Client: The target is the toxin YoeB from Enterobacterales: MPFSFDDAAARQNWEKGKSLSVPPAGMRKYHDWRRYVLGGRTPADAARLTGDMNYEQLRGNGNLYSVRLTQQHRVLFSVEGMTVKVLEIGGHY

The starting binder is this nanobody: QVQLQESGGGLVQAGGSLRLSCAASGNISDTNARGWYRQAPGKEREFVAAIAKDFIKSYADSVKGRFTISRDNAKNTVYLQMNSLKPEDTAVYYCASFDSDYWGQGTQVTVSS

The predicted pose of the binder on its target:
């Protein structure tokens, strides 16, 4: 079963400047990763195929995850059923 | 670096409500996402709820519809409103920042039948 994305709110916030600014190379990684997931890969496999994204499950047994866009920026997301729900694009490390 | 201070735990009867608070201080980034985890005796720590800087929220299935996470960025505080509490919600509740290794010390929530 392919995953779907629920990222409209997070993308809107990023586009309006409410999140940390992500350099163009980081946003290319986000779009590549998103494209792989929509193409049928799991979020973890998509991160491996995009490369250098350090996919991780956060803080133990939960549904929260992150992938890195740059050394200082990440995507925070949850996996709810077969939906990747993006909580934040461009969070700071 | 970052200090997280929880409050609001206690003893409550089933069906009751509690509100937990997590105040952040120290060298805080305005953009950090925060959340709540809990650990019952003999069980693994589990995710409860998270809230992003921009107020996007996520909940564990076991608490959806009963718990509400919110934040007041002016006070650097995240809240967990817990309604319709059940004995299985009994646990130590920890506040966490997702950009740091710091946890709060935890606050005990005990729900009696």
């Amino acid at each position: 079963m392919p995953f779907s994305f629920d990222d409209a709110a997070a993308r809107q916030n990023w586009e309006k400047g409410k999140s940390l600014s992500v350099p163009p190379a980081g946003m290319r990684k986000y779009h590549d990763w998103r494209r792989y997931v929509l193409g049928g890969r799991t979020p973890a496999d998509a991160a491996r195929l995009t490369g250098d994204m350090n996919y991780e499950q956060l803080r133990g047994n939960g549904n929260l995850y992150s992938v890195r866009l740059t050394q200082q920026h990440r995507v925070l997301f949850s996996v709810e059923g077969m939906t990747v729900k993006v909580l934040e694009i461009g969070g700071h490390y | 670096q970052v200090q997280l201070q929880e409050s609001g735990g206690g003893l409550v009867q089933a069906g009751g409500s509690l509100r937990l608070s997590c105040a952040a201080s120290g060298n805080i980034s305005d953009t950090n996402a925060r959340g709540w985890y809990r650990q019952a005796p003999g069980k693994e720590r589990e995710f409860v709820a998270a809230i992003a800087k921009d107020f996007i929220k996520s909940y564990a299935d076991s608490v959806k519809g009963r718990f509400t996470i919110s934040r007041d960025n002016a006070k650097n505080t995240v809240y967990l409103q817990m309604n319709s509490l059940k004995p299985e919600d009994t646990a130590v509740y920890y506040c966490a920042s997702f950009d740091s290794d710091y946890w709060g010390q935890g606050t005990q929530v005990t729900v009696s039948s």

Which part of the target are we looking at?

Consultant: The site spans strands carrying target Leu64, Ser66, Arg74, Leu76, Ser78, Glu80 and Lys85 to Glu88. Around them lie helical Ala9, Ala10 and Asn13, and loop residues including Lys18 to Leu20, Leu58, Arg59, Asn61 to Asn63 and Tyr93. Numbering is sequential along each chain, without an antibody scheme. All structures and binding outcomes here are computed predictions, with no assay behind them.

Client: Taking the best design so far as the reference, what does glutamine in place of binder Ala96, in CDR3, do?

Consultant: It ranks worse. Neither this design nor the starting one can be placed reliably on the target, so contacts offer no explanation.

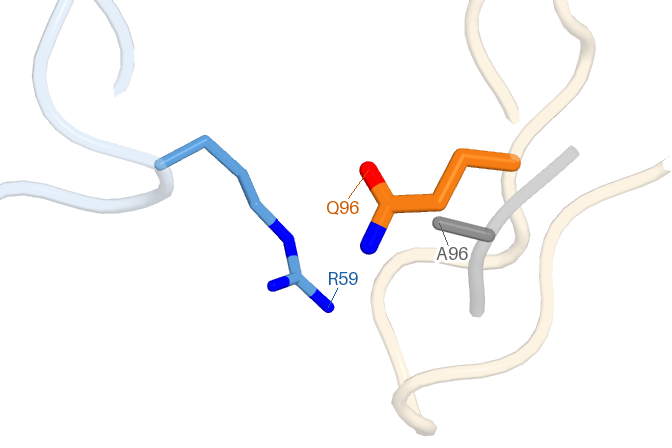
Glutamine in place of Ala96 is shown with target Arg59, with the old side chain gray, the new one orange and the target blue. These views use one predicted model apiece and draw its polar contacts as dashes; a bond that most other predictions lack is treated as absent in the text.

Client: And tyrosine in place of Ser58, in CDR2?

Consultant: That also ranks worse. A small hydroxyl side chain becomes a bulky ring, but with the placement still uncertain I cannot say what it meets.

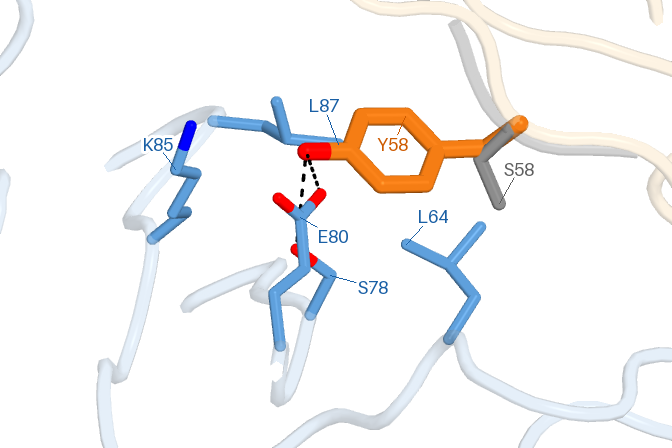
Tyrosine in place of Ser58 is overlaid on the old binder, with target Leu64, Ser78, Glu80 and Leu87.

Client: What about methionine in place of Thr31, in CDR1?

Consultant: The ranking stays about the same. The longer, more hydrophobic side chain brings no defined binding mode, and threonine stays.

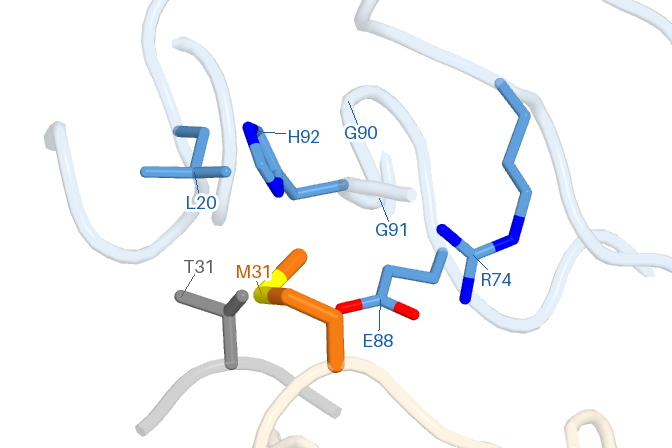
Methionine in place of Thr31 is shown with target Leu20, Arg74, Glu88 and His92.

Client: Aspartate in place of Phe98, in CDR3?

Consultant: It ranks worse. Trading an aromatic ring for a charge removes hydrophobic surface, though there are no trustworthy contacts to tie that to the result.

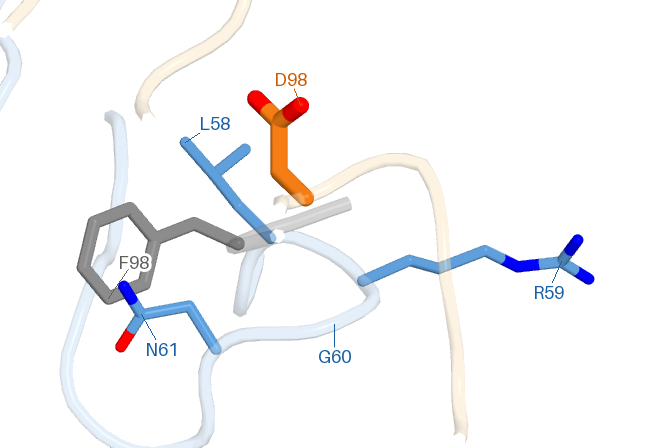
Aspartate in place of Phe98 is overlaid on the old binder, with target Leu58 to Asn61.

Client: How does arginine in place of Ala33, in CDR1, fare?

Consultant: Worse than the reference. It adds bulk and positive charge, and the nanobody's position remains unresolved.

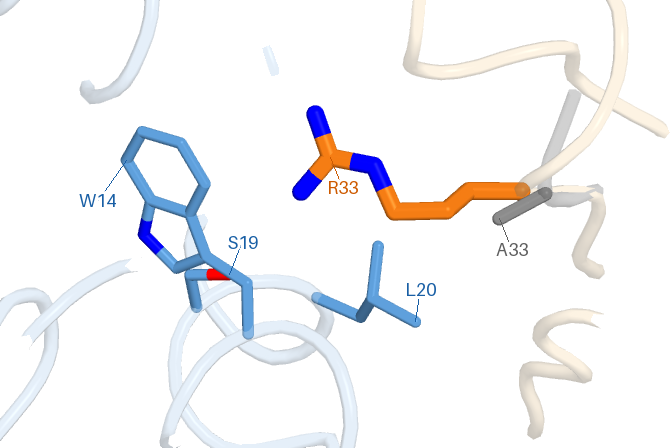
Arginine in place of Ala33 is overlaid on the old binder, with target Trp14, Ser19 and Leu20.

Client: Suppose we combine tyrosine in place of Ile56, tyrosine in place of Phe98 and histidine in place of Asp99.

Consultant: The combination ranks worse. These rings in CDR2 and CDR3 yield no dependable interface, and their effects cannot be separated.

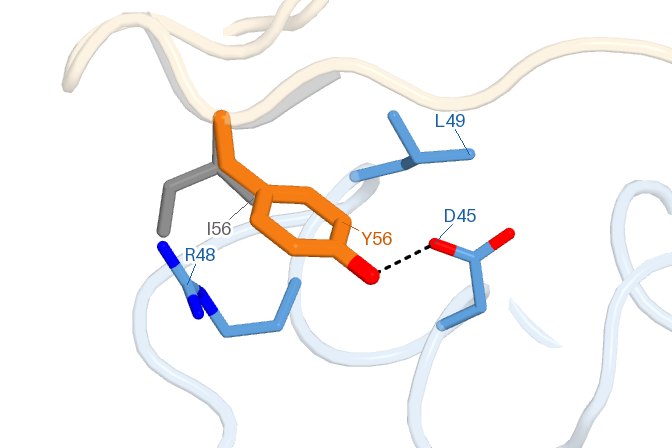
Tyrosine in place of Ile56 is overlaid on the old binder, with target Asp45, Arg48 and Leu49.

Client: And arginine in place of Asn32, proline in place of Ala50 and glutamine in place of Ser58?

Consultant: This design ranks worse too. It adds charge to CDR1 and a backbone constraint to CDR2, but without a settled complex the cause is unknown.

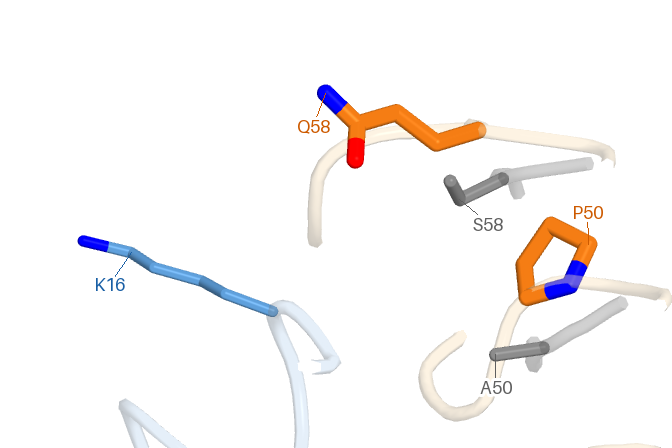
Glutamine in place of Ser58 and proline in place of Ala50 are overlaid on the old binder, with target Lys16.

Client: What does serine in place of Asp99 do alone?

Consultant: It ranks about level. Removing this CDR3 charge is not enough to define an interface, and the starting design remains the reference.

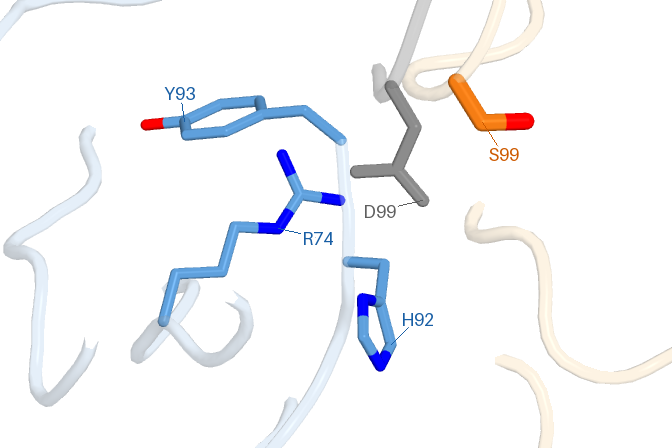
Serine in place of Asp99 is shown with target Arg74, His92 and Tyr93.

Client: What about tyrosine in place of Lys53, in CDR2?

Consultant: It ranks better and becomes the reference. With lysine the placement was uncertain. Now the tyrosine rests against target Asn13, Lys18 and Glu88 and hydrogen bonds to Ser19. A broad ring with a polar tip plausibly suits this patch, where it can cover side chains and still meet a polar partner.

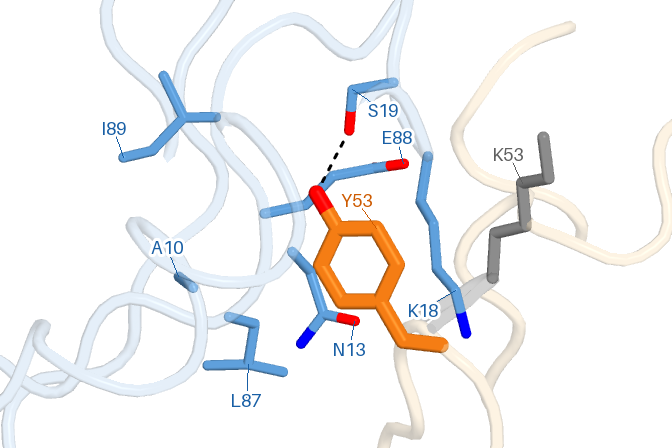
Tyrosine in place of Lys53 is shown with target Asn13, Lys18, Ser19 and Glu88.

Client: On that reference, what does aspartate in place of Asn32, in CDR1, do?

Consultant: It ranks far worse. The asparagine only grazes target Glu88, yet with aspartate the nanobody loses its defined placement. Repulsion between the carboxylates is a possible cause in this particular arrangement. Asparagine stays.

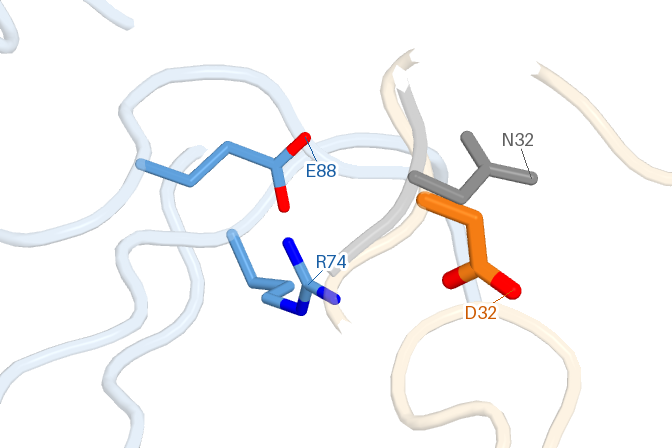
Aspartate in place of Asn32 is laid onto the earlier design's pose, with target Arg74 and Glu88.

Client: Consider serine in place of Ala52, isoleucine in place of Phe98 and phenylalanine in place of Asp99.

Consultant: Together they rank better, and all are carried forward. Binder Asp99 only brushed target Arg74, His92 and Tyr93, whereas Phe99 lies against Leu58, Ser66, Arg74 and Leu76. The leucines and the arginine's long stem likely make a good bed for a ring.

Binder Phe98 touched target Arg59, Leu64 and Leu76, with a backbone hydrogen bond to Arg74. Ile98 keeps Leu64 and bonds through its backbone to Arg59 instead. Ser52 touches target Leu87, as alanine did. Binder Asp54 gains contact with target Asn13 and Lys18, while some framework contacts with Leu58 and Asn61 go. The interface rearranges, and no single substitution can take the credit.

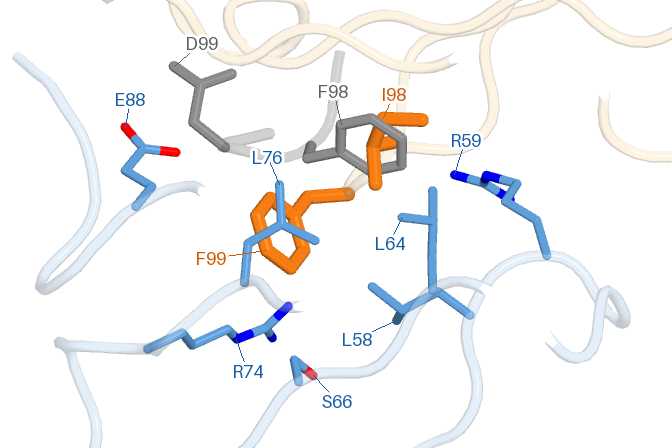
Isoleucine in place of Phe98 and phenylalanine in place of Asp99 are shown with target Leu58, Arg59, Leu64, Arg74 and Leu76.

Client: And aspartate in place of Asn32 in this background?

Consultant: Here it ranks better and joins the reference. The asparagine was hydrogen bonded to the backbone of target Tyr93, while the aspartate has no lasting contact. Binder Asp54 meanwhile leaves target Asn13 and bonds to His92. The contacts do not clearly explain the gain, but the rearrangement may have moved position 32 away from target Glu88. The same substitution can have opposite effects in different backgrounds.

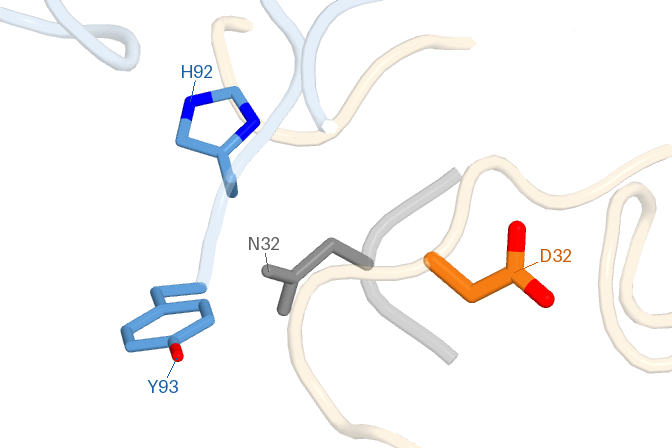
Aspartate in place of Asn32 is shown with target His92 and Tyr93.

Client: What about arginine in place of Tyr53, valine in place of Ile56 and valine in place of Ile98?

Consultant: That ranks far worse. Tyr53, by now against target His92, gives way to an arginine that forms a salt bridge with Glu88 and bonds to the Gly91 backbone. Val56 keeps target Leu87 but loses Ala9 and Ala10, and Val98 keeps Leu64 but loses Leu58. Binder Thr31 and Asp54 also lose target His92. The new polar contacts may not repay the lost hydrophobic ones, though the substitutions are not tested separately.

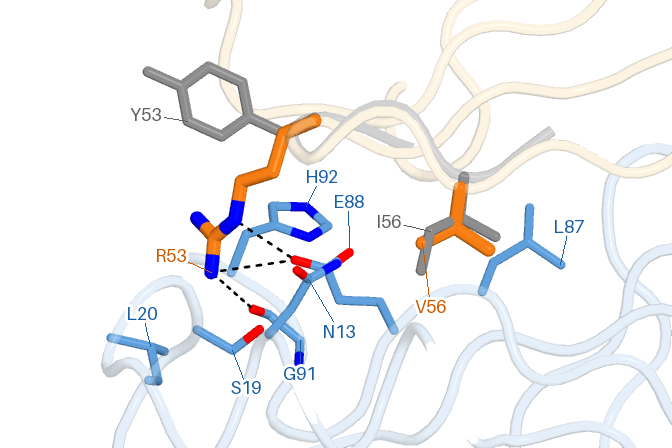
Valine in place of Ile56 and arginine in place of Tyr53 are shown with target Leu87, Glu88, Gly91 and His92.

Client: And arginine in place of Thr31, serine in place of Asp54 and threonine in place of Lys57?

Consultant: This set ranks better and becomes the reference. Binder Asp54 bonded to target His92 but sat close to the like charge of Glu88. Ser54 hydrogen bonds to both Asn13 and Glu88, through side chain and backbone. Binder Ser52 and the Tyr53 backbone also gain bonds to Glu88, while Tyr53 leaves His92.

Position 31 moves from target His92 to Leu20, and Thr57 keeps the backbone bond to target Lys85. Replacing a repelling charge with a hydroxyl plausibly lets CDR2 close around Glu88, although serine is not tested alone.

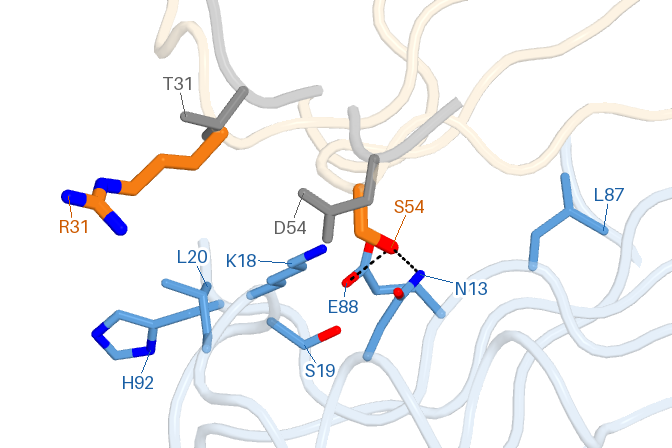
Serine in place of Asp54 and arginine in place of Thr31 are shown with target Asn13, Leu20, Glu88 and His92.

Client: What does valine in place of Ser58 do?

Consultant: The ranking is about unchanged, so serine stays. Valine keeps the contact with target Leu87 but gives up hydrogen bonds to Ser78 and Glu80. Those bonds may add little, or the more hydrophobic side chain may compensate.

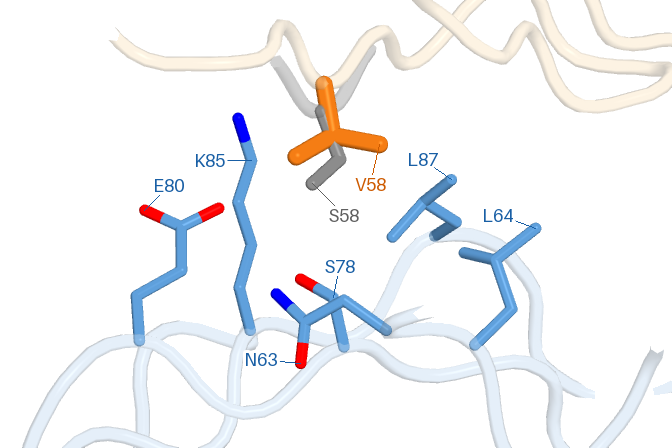
Valine in place of Ser58 is shown with target Ser78, Glu80 and Leu87.

Client: And valine in place of Ser58 together with serine in place of Asp30 and leucine in place of Tyr102?

Consultant: It ranks about the same again, and the reference stands. Valine makes the same trade as before. Position 30, in CDR1, has no persistent contact with either side chain. Position 102, in CDR3, keeps its bond to target Arg59 through the backbone, which needs no ring.

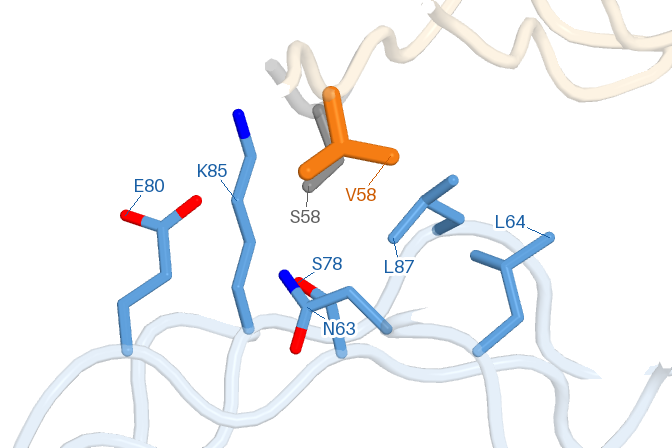
Valine in place of Ser58 is shown with target Leu64, Ser78, Glu80 and Leu87.

Client: How about valine in place of Ile56, methionine in place of Phe99 and leucine in place of Tyr102?

Consultant: The design ranks far worse. Val56 again falls short of target Ala9 and Ala10. Met99 keeps target Leu58, Arg74 and Tyr93 but loses Ser66 and Leu76, perhaps because a flexible chain fills that space less well than a ring. Leu102 loses the bond to target Arg59. Since that leucine was tolerated in the previous design, suspicion falls mainly on positions 56 and 99.

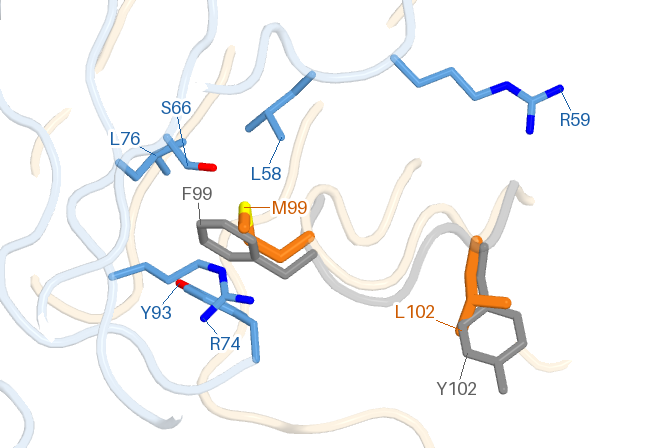
Methionine in place of Phe99 and leucine in place of Tyr102 are shown with target Leu58, Arg59, Ser66, Arg74 and Leu76.

Client: What does tryptophan in place of Ile98 do?

Consultant: On its own, it ranks far worse. Isoleucine touches target Leu58 and Leu64, while tryptophan keeps only Leu58. Neighbouring binder Phe99 loses target Leu58 and Ser66 and meets His92 instead. The large ring seems to fit poorly and to push its neighbour out of position.

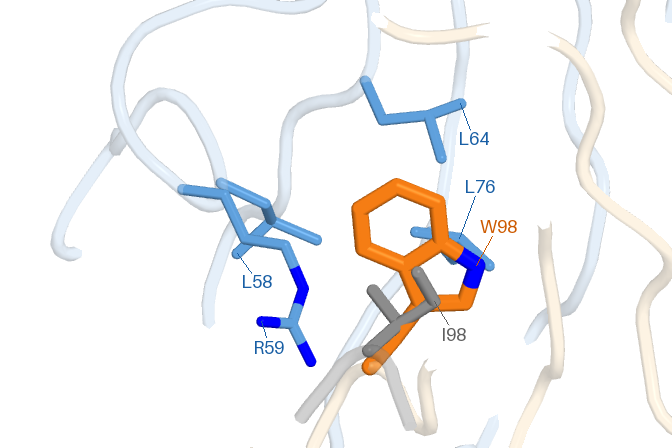
Tryptophan in place of Ile98 is shown with target Leu58, Arg59, Leu64 and Leu76.

Client: And tyrosine in place of Ile56, leucine in place of Ile98 and tyrosine in place of Phe99?

Consultant: These rank far worse. Tyr56 keeps the isoleucine's contacts and adds hydrogen bonds to target Asn13 and the Ala9 backbone. Leu98 keeps target Leu64 and makes a backbone bond to Arg59, but loses Leu58. Tyr99 retains target Arg74 and Leu76 while exchanging Leu58, Ser66 and Tyr93 for Gly91 and His92. Binder Ser52 and Ser54 also lose parts of their hold on target Leu87, Glu88 and Asn13. Both loops appear disturbed, and I cannot single out a cause.

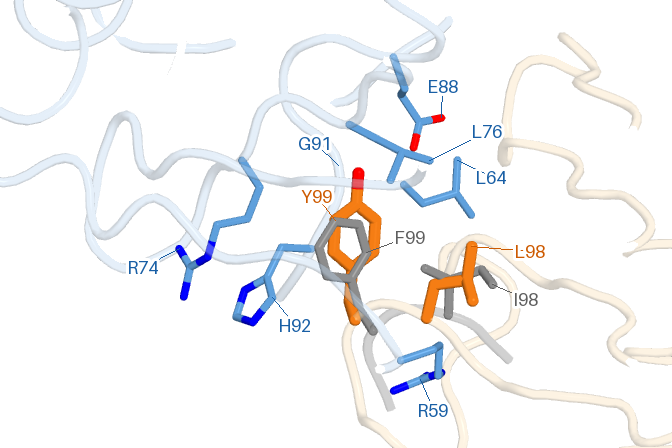
Tyrosine in place of Phe99 and leucine in place of Ile98 are shown with target Arg59, Leu64, Arg74, Leu76 and His92.

Client: Which design is best overall?

Consultant: The one carrying Arg31, Asp32, Ser52, Tyr53, Ser54, Thr57, Ile98 and Phe99. It ranks far better than the start and has a confidently predicted interface. Its sequence is: QVQLQESGGGLVQAGGSLRLSCAASGNISDRDARGWYRQAPGKEREFVAAISYSFITSYADSVKGRFTISRDNAKNTVYLQMNSLKPEDTAVYYCASIFSDYWGQGTQVTVSS

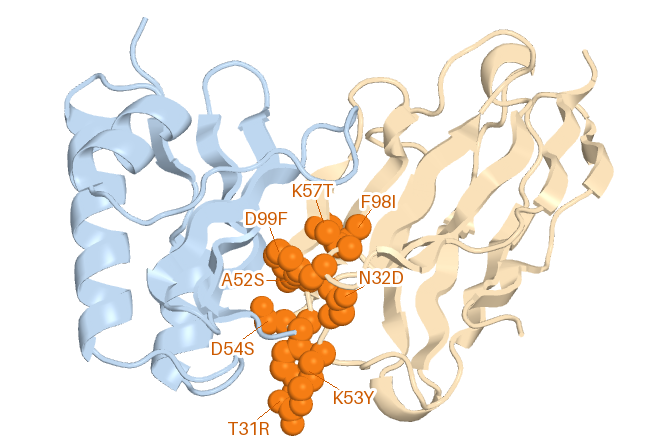
The final complex has the target in pale blue, the binder in pale orange and the side chains that differ from the start as orange spheres.

Client: What does this target want from a binder?

Consultant: The predictions favor a closely fitted hydrophobic pair in CDR3: isoleucine at 98 against target Leu58 and Leu64, and phenylalanine at 99 among Leu58, Ser66, Arg74, Leu76 and Tyr93. In CDR2 they favor isoleucine at 56, spanning target Ala9, Ala10 and Leu87, and small hydroxyl side chains at 52 and 54 to bond with Glu88 and Asn13. Much of this evidence comes from combined substitutions. Tyrosine at 53 helps on its own, although its final contact is through the backbone.

Around that core, target Arg59 is held by binder Tyr37, Trp103, the Ser97 and Tyr102 backbones and a salt bridge from Asp101. Binder Phe47 and Ala50 cover target Leu64, and binder Lys64 pairs with target Glu80. Positions 30, 58 and 102 tolerate some change.

The predictions argue against tryptophan at 98 and, less directly, against a negative charge beside target Glu88, a shorter side chain at 56 or a replacement for Phe99. Added hydrogen bonds or salt bridges do not rescue designs that give up the hydrophobic fit.